# Interface swaps in a minibinder against a DUF4468 domain-containing protein from Chitinophagaceae

Target sequence: MKTIRNSFLLILLMPIIASAQTKQKAEKEFVAELNSILKNSKEQHWKYTGVMTIDSAFAINKEGVLSVTVRYTDDASVVKTRMEAPVKNIKSVAYDLYLILEYKTDEVTVYESEVNSNELKQVDKTNYFHIGAPLKEGEKQQGKLQELLDKLLKYYTD

Starting binder sequence: DRALRAFRYLFRDMVRDGIVDDADEEAEEVVRAVEEYGLDPYDVLVALEGLYRVLAREVREARARR

Predicted starting complex, target first:
């Protein structure tokens, strides 16, 4: 009797556990592609190489907020830029020489530091999220990232 | 069309920092120049980002002194 009841509870829990693992995989694949684009874009043009470095790679936190922090170095001056935005409200992936996550409303929060400071202050809210530096011939990356986004969003709108 | 949107994104960042007044106007001017001189929009965009970073640094340094 007790053994049969415990088996029923485990059977009822298995779809919930499998869904959580599938969401985690979809998040990892989406984030991995974002980080690939970020790295490739900053290394593509010889004049841009060494201008931007990655402080905190793309990641999604427990609240479903996507974030990235980069720094720009010019001579001895360093400025940090961070962007944060909810994954669930991403409208689409666009390619316009930049790869872009588009939003319907101004949901992308932009933070910047003062010169040579680690303190980030909010400076803007926009409806576009740049994925790195300008990228030549980004149509394939746009298509792949859009497919990964579509898979991921199923777990946020269900 | 694609180039115009790319320059518009960059100039919107410049408006935020007080470097330019109108992102649409500046983007349209750059696109016209790119077309007139037969330039590669990607190379122009990279160069403009470099200039933006220099100008933004100067603005931030001026604010830090105040």
């Amino acid at each position: 009797m007790k053994t049969i009841r415990n088996s029923f509870l485990l059977i009822l829990l298995m779809p919930i556990i499998a869904s959580a693992q599938t969401k985690q995989k979809a998040e990892k694949e989406f984030v991995a592609e974002l980080n690939s684009i970020l790295k490739n874009s900053k290394e593509q043009h010889w004049k841009y190489t060494g201008v931007m470095t990655i402080d905190s790679a793309f990641a999604i936190n427990k609240e479903g907020v996507l974030s990235v922090t980069v720094r720009y170095t010019d001579d001895a001056s360093v400025v940090k830029t961070r962007m944060e935005a909810p994954v669930k409200n991403i409208k689409s992936v666009a390619y316009d020489l930049y790869l872009i996550l588009e939003y319907k409303t101004d949901e992308v929060t932009v933070y910047e530091s003062e010169v040579n400071s680690n303190e980030l202050k909010q400076v803007d809210k926009t409806n576009y999220f740049h994925i790195g530096a300008p990228l030549k011939e980004g149509e394939k990356q746009q298509g792949k990232l859009q497919e990964l986004l579509d898979k991921l969003l199923k777990y946020y709108t269900d | 069309d694609r180039a115009l949107r790319a320059f518009r994104y960059l100039f919107r960042d410049m408006v935020r920092d007080g470097i330019v007044d109108d992102a649409d106007e500046e983007a349209e001017e750059v696109v016209r120049a790119v077309e007139e001189y037969g330039l590669d929009p990607y190379d122009v965009l990279v160069a403009l980002e470099g200039l933006y970073r220099v100008l933004a640094r100067e603005v931030r340094e001026a604010r830090a002194r105040r």

All structures and binding outcomes below were computed, and none was measured.

## A6W

Ala6, in helix 1 of the binder, rested against target Leu97. The predicted verdict on A6W was an impaired binder relative to the parent sequence (the best design so far, here the starting one). The mutant could not be placed reliably on the target, possibly because an indole ring needs more room than the Leu97 loop offered.

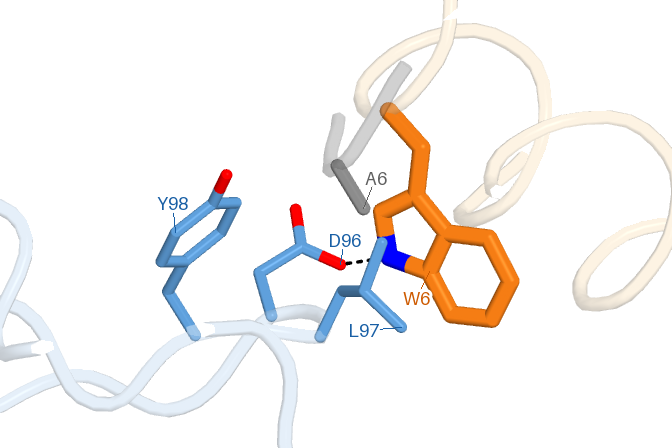
The A6W swap near target Asp96, Leu97 and Tyr98, with the old side chain in gray, the new one in orange and target residues in blue. Each close-up shows one of several predicted models, with close polar atoms joined by dashes; the text follows the consensus of the predictions, so the two can differ.

## R12W

Binder Arg12, in helix 1, hydrogen-bonded to target Asn127 and lay against Tyr128. With R12W, predicted binding held steady, and the parent sequence was retained. The tryptophan only grazed Tyr128, while binder Tyr9 gained contact with target His130. The original Arg12 contacts therefore seemed dispensable in this background.

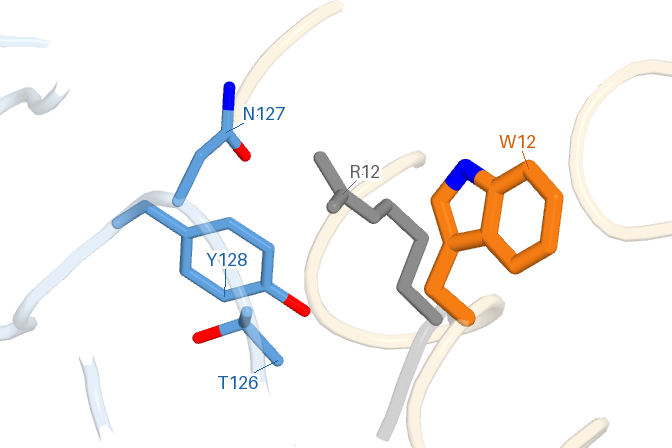
The R12W swap beside target Thr126, Asn127 and Tyr128.

## A3I/R57K

Binder Ala3, in helix 1, only brushed target Leu97, whereas Arg57, in helix 3, lay across target Asp74 and Ser77 and formed a salt bridge with the former. A3I/R57K rendered the binder neither more nor less potent in the prediction and was not adopted. Ile3 made no lasting contact. Lys57 kept the salt bridge and the Ser77 contact, as expected of a charge-conserving swap.

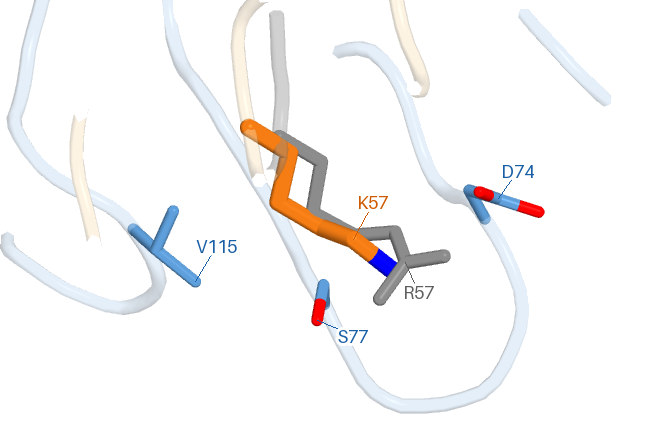
The R57K swap with target Asp74, Ser77 and Val115.

## Y42H/V46Q

In binder helix 3, Tyr42 hydrogen-bonded to target Gln44 and nestled against His45, Pro134, Leu135 and Lys136. Binder Val46 shared the His45 and Pro134 contacts. Relative to the parent sequence, predicted binding deteriorated with Y42H/V46Q, and no dependable binding geometry emerged. Both swaps brought more polar groups to the surface around Pro134, which may have weakened hydrophobic packing, although their effects could not be separated.

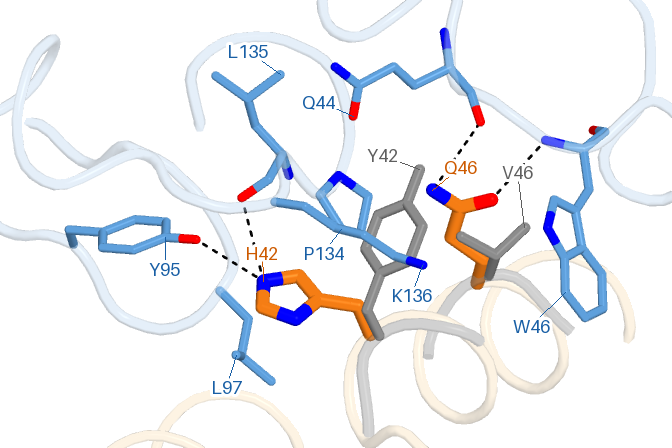
The Y42H/V46Q swaps near target Gln44, Pro134, Leu135 and Lys136.

## A6L/Y52W

Binder Ala6 contacted target Leu97, and binder Tyr52, in helix 3, lay just within reach of target Glu112. Once A6L/Y52W was in the sequence, predicted affinity was much lower, and the binder's placement became uncertain. Crowding at position 6 would agree with the A6W result, but the larger ring at position 52 may also have contributed.

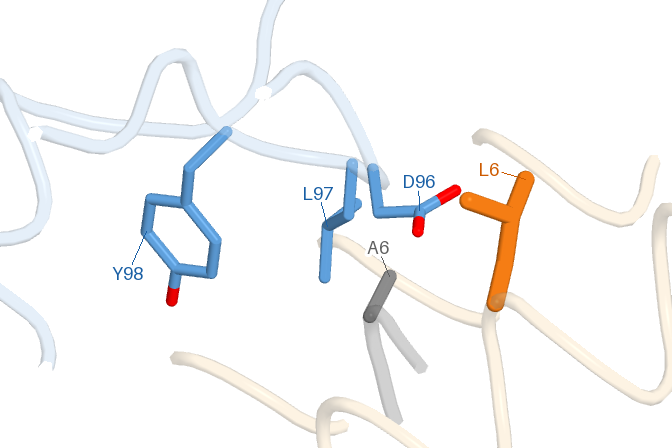
The A6L swap near target Asp96, Leu97 and Tyr98.

## P41F

Pro41, early in binder helix 3, made only glancing contact with target Leu97. The modelled complex bearing P41F was likely no different in strength from that of the parent sequence, which was kept. Phe41 also only skimmed Leu97, so the ring apparently buried little new surface. Elsewhere, binder Tyr9 picked up target His130.

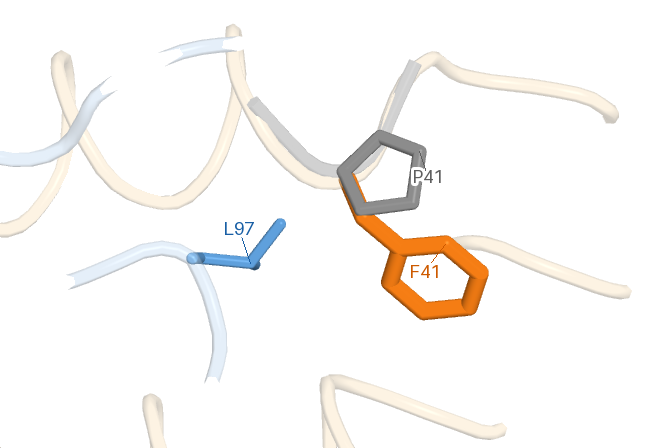
The P41F swap beside target Leu97.

## R16V/E49W

Binder Arg16, in helix 1, formed salt bridges with target Glu112 and Asp124 and leaned on Val123. Binder Glu49, in helix 3, hydrogen-bonded to target Tyr48 and Tyr98 and lay against both rings and Pro134. R16V/E49W was predicted to be an impaired binder, with no well-defined position on the target. Valine cannot pair with acids, and tryptophan cannot replace a carboxylate as a hydrogen-bond acceptor, so either loss could have been responsible.

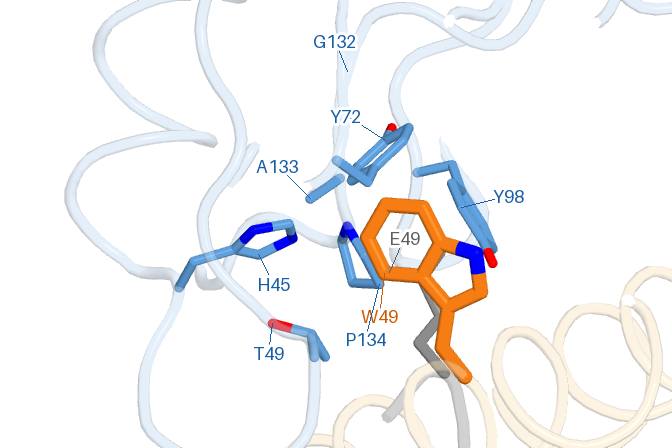
The E49W swap near target His45, Tyr72, Tyr98 and Pro134.

## Y42D/D43N

Binder Tyr42 spanned target Gln44, His45 and the Pro134 to Lys136 loop, while its neighbor Asp43 only grazed His45. With Y42D/D43N, predicted binding deteriorated sharply versus the parent sequence. The complex could not be modelled with confidence. Replacing a well-packed ring with a short acid was the more plausible cause, although neither swap was examined alone.

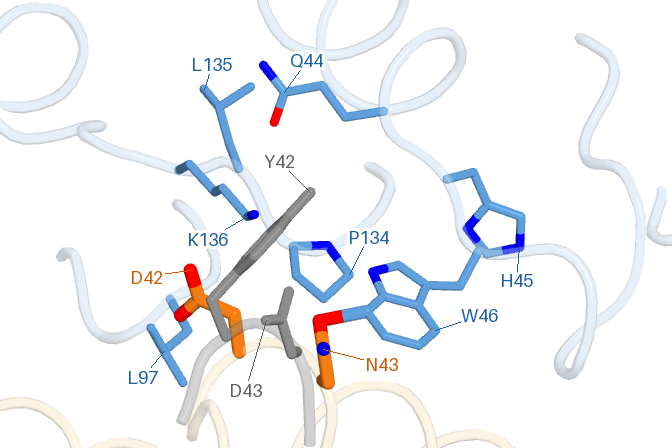
The Y42D/D43N swaps near target Gln44, His45, Pro134, Leu135 and Lys136.

## R57S/R60Y

Two arginines of binder helix 3 formed salt bridges, Arg57 with target Asp74 and Arg60 with target Glu112. R57S/R60Y left predicted potency about the same and was not carried forward. Ser57 only brushed target Asp74, Ser77 and Val115, but Tyr60 settled against Val79 and Val115 and hydrogen-bonded to Glu112. Binder Tyr9 again reached target His130. The new packing may have offset the lost charge pairs.

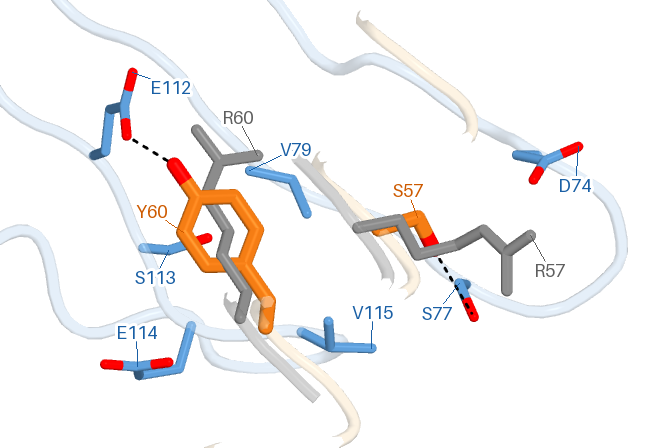
The R57S/R60Y swaps with target Asp74, Ser77, Val79, Glu112 and Val115.

## E49D/R53K

Binder Glu49 hydrogen-bonded to target Tyr48 and Tyr98, and Arg53, a helical turn later, hydrogen-bonded to and lay against target Tyr72. Relative to the parent sequence, computed binding deteriorated with E49D/R53K, and no reliable arrangement was found. Both charges were conserved, suggesting that reach or shape mattered at one or both positions among these tyrosines.

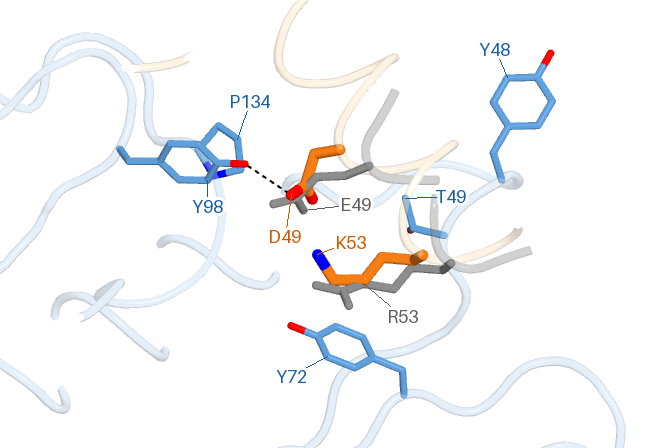
The E49D/R53K swaps near target Tyr48, Tyr72, Tyr98 and Pro134.

## A6M

The methyl group of binder Ala6 sat against target Leu97. With A6M in the sequence, predicted affinity was lower, and the binding mode was left unresolved. Even flexible methionine thus fared poorly, like tryptophan and the leucine-containing double mutant. Helix 1 probably approached the target too closely here to accommodate a large side chain.

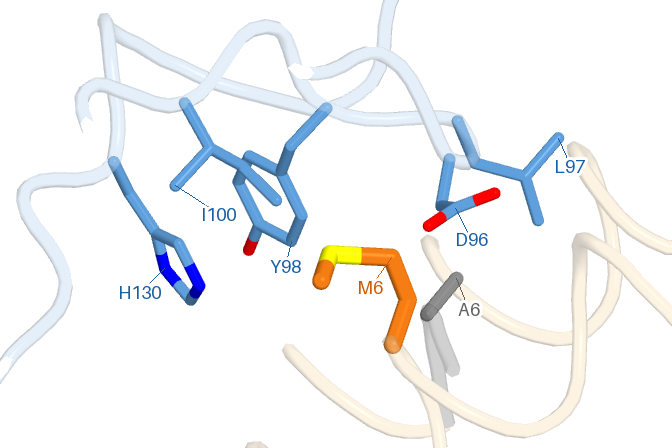
The A6M swap near target Asp96, Leu97, Tyr98, Ile100 and His130.

## E58R

Binder Glu58, in helix 3, had no persistent contact with the target. The complex bearing E58R was predicted to be tighter, and this mutant became the parent sequence. Arg58 made no persistent contact either, so direct interactions did not explain the gain. One possibility was that the charge reversal suited the acidic target surface around Asp74 and Glu112 at longer range.

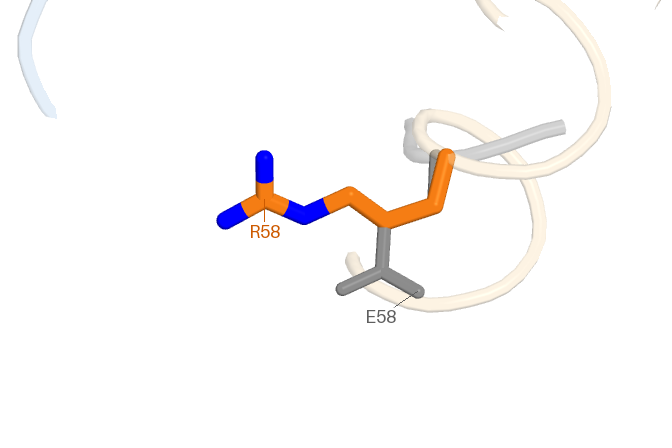
The E58R swap, with no target residue close enough to be drawn.

## Y9R/R60K

Binder Tyr9, in helix 1, lay against target Ile100, Tyr128 and His130, and binder Arg60 paired with target Glu112. The predicted verdict on Y9R/R60K was a greatly improved binder, and both swaps joined E58R in the parent sequence.

Arg9 formed salt bridges with target Asp96 and Glu102 while still resting on Tyr128. Lys60 kept the Glu112 bridge and added packing against target Val79 and Val115. Binder Arg12 now bonded to target Asp124 and Tyr128, and binder Glu61 to target Ser77, although binder Tyr42 and Arg57 lost their packing on target Gln44 and Val115, respectively. Both new side chains combine a hydrocarbon stem with a positive tip, which probably suited sites where acids border nonpolar surface. Their separate contributions remained unknown.

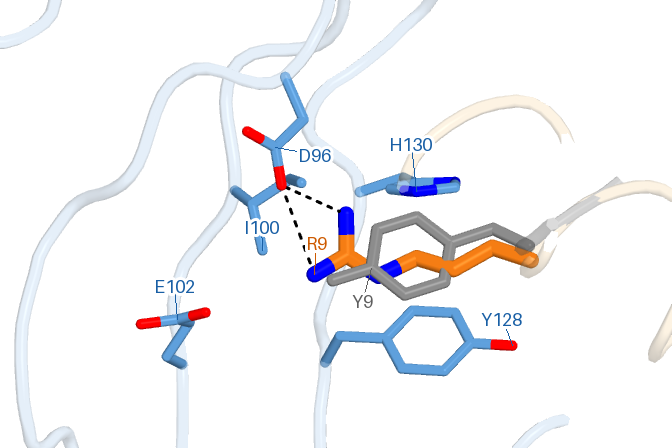
The Y9R swap with target Asp96, Ile100, Glu102, Tyr128 and His130.

## E49D

Binder Glu49 hydrogen-bonded to target Tyr48 and Tyr98. With E49D alone, predicted binding deteriorated sharply versus the parent sequence. Asp49 kept both hydrogen bonds, but binder Arg12 lost its bonds to target Asp124 and Tyr128. Binder Lys60 lost target Val115 and packed against Glu112, and binder Arg9 gained target Ile100. The shorter acid may have shifted the whole binder in reaching the tyrosines, at a cost to distant contacts.

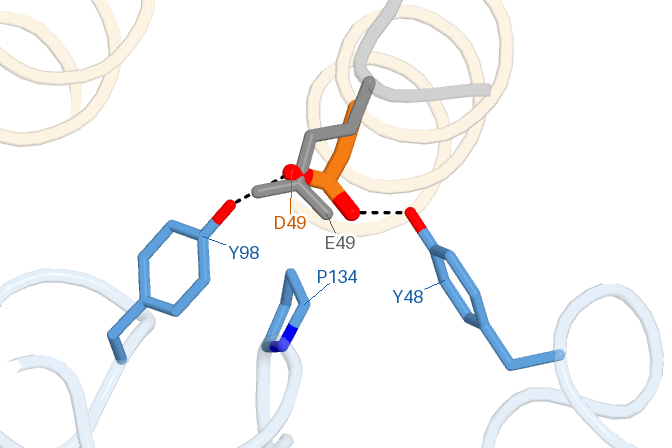
The E49D swap with target Tyr48, Tyr98 and Pro134.

## D13A/K60R

Binder Asp13, in helix 1, sat near the like charge of target Asp124, while binder Lys60 engaged target Val79, Val115 and Glu112. D13A/K60R rendered the binder far less potent in the prediction. Ala13 had no stable contact, Arg60 lay on target Val123 instead of the lysine's partners, and binder Arg12 lost target Asp124 and Tyr128. Any relief of repulsion was apparently outweighed. Lysine may have fitted position 60 better, or Asp13 may have helped orient Arg12.

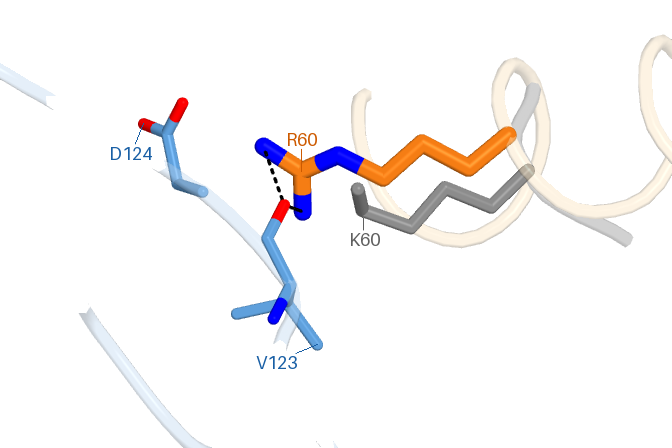
The K60R swap near target Val123 and Asp124, with the old binder laid onto the new pose.

## D43E

Binder Asp43, in helix 3, only grazed target His45. Relative to the parent sequence, predicted binding improved with D43E, and the swap was carried forward. Glu43 hydrogen-bonded to His45, probably because the extra methylene brought the carboxylate within reach of the imidazole.

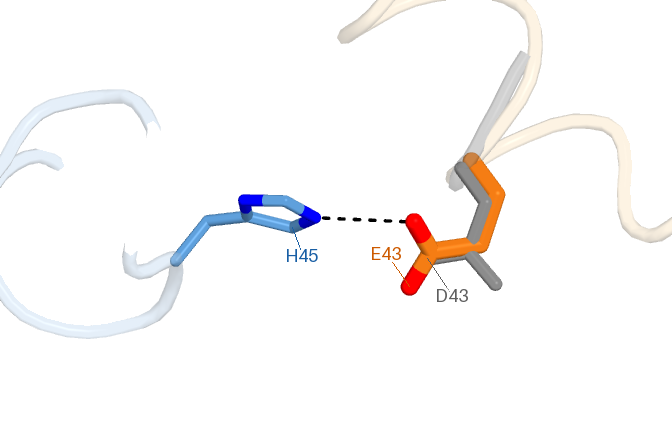
The D43E swap beside target His45.

## L45A/E61A

In binder helix 3, Leu45 rested on target Leu97, Tyr98 and Pro134, and Glu61 hydrogen-bonded to target Ser77. Once L45A/E61A was introduced, predicted affinity was essentially unchanged, and the parent sequence stood. Ala45 retained only Pro134, and Ala61 just brushed target Val115. Binder Arg9 exchanged its bridge to target Glu102 for packing on Ile100 and a hydrogen bond to His130. Binder Pro41 closed onto target Leu97, while binder Val46 lost target Lys47. These adjustments may have compensated for the shortened side chains.

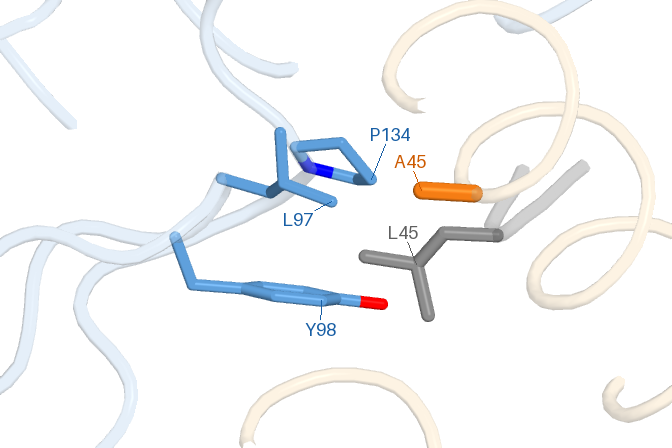
The L45A swap with target Leu97, Tyr98 and Pro134.

## R5A/Y42F

Binder Arg5, in helix 1, formed a salt bridge with target Asp96, and binder Tyr42 hydrogen-bonded to target Gln44 while packing on His45 and the Pro134 loop. The modelled complex bearing R5A/Y42F was likely no tighter or looser, and the mutant was not adopted. Ala5 only skimmed Asp96, whereas Phe42 still covered target Pro134, Leu135 and Lys136. Binder Arg2 lost its hydrogen bond to the target Tyr95 backbone, both it and Ala6 lost their packing on Leu97, and binder Arg9 gained a hydrogen bond to target His130. The ring at position 42 thus appeared more important than its hydroxyl.

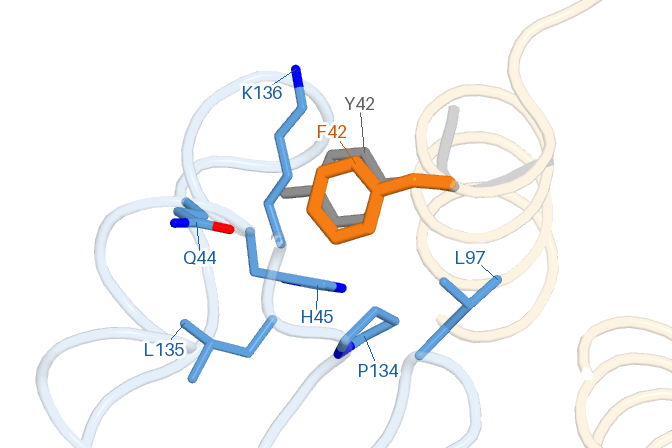
The Y42F swap with target Gln44, His45, Pro134, Leu135 and Lys136.

## P41F/R57H

Binder Pro41 lay at the edge of target Leu97, and binder Arg57 contacted target Ser77 and formed a salt bridge with Asp74. P41F/R57H was predicted to be a severely impaired binder. Phe41 still only grazed Leu97. His57 hydrogen-bonded to the target Tyr72 backbone and pressed against Thr73, Asp74, Ser77, Val78 and Val79. Binder Arg58 took over the Asp74 bridge, and binder Arg9 lost target Glu102. Because P41F had been neutral in an earlier background, His57 was the likelier cause. Lysine and serine had been tolerated there in double mutants, pointing to an awkward fit of the ring more than to lost charge.

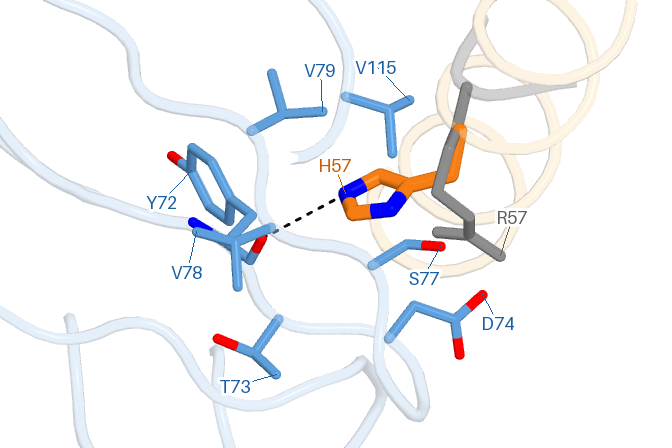
The R57H swap with target Tyr72, Thr73, Asp74, Ser77, Val78 and Val79.

## Final design and target preferences

The best design carried Y9R/D43E/E58R/R60K. It was predicted to bind far better than the starting binder, through a confidently modelled interface.

Final binder sequence: DRALRAFRRLFRDMVRDGIVDDADEEAEEVVRAVEEYGLDPYEVLVALEGLYRVLARRVKEARARR

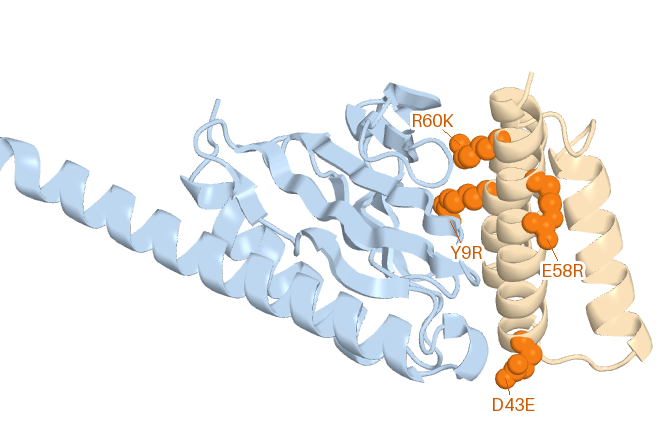
The whole final complex, with the target in pale blue, the binder in pale orange and side chains that differ from the start as orange spheres.

Along binder helix 1, the predictions favored long, positive side chains facing the target's acids: Arg9 between Asp96 and Glu102, supported by Arg12 at Asp124 and Arg16 at Glu112 and Asp124. Binder Arg2 and Arg5 added bridges to target Glu139 and Asp96, although Arg5 appeared dispensable. Position 6, against target Leu97, was best left as alanine.

Along helix 3, the predictions favored a tyrosine or phenylalanine ring at position 42, with nonpolar Val46 beside it, over target Pro134. They preferred glutamate to aspartate both at 43, facing target His45, and at 49, facing target Tyr48 and Tyr98. The best design also kept Arg53 on target Tyr72 and Arg57 at target Asp74, with Lys60 spanning target Val79, Val115 and Glu112. Arginine was favored over glutamate at 58 despite making no steady contact.

The clearest swaps to avoid were bulk at position 6 and a shortened acid at 49. Polar replacements at 42, histidine at 57 and D13A/K60R were also disfavored, on evidence from double mutants only. More contacts did not by themselves mean tighter predicted binding.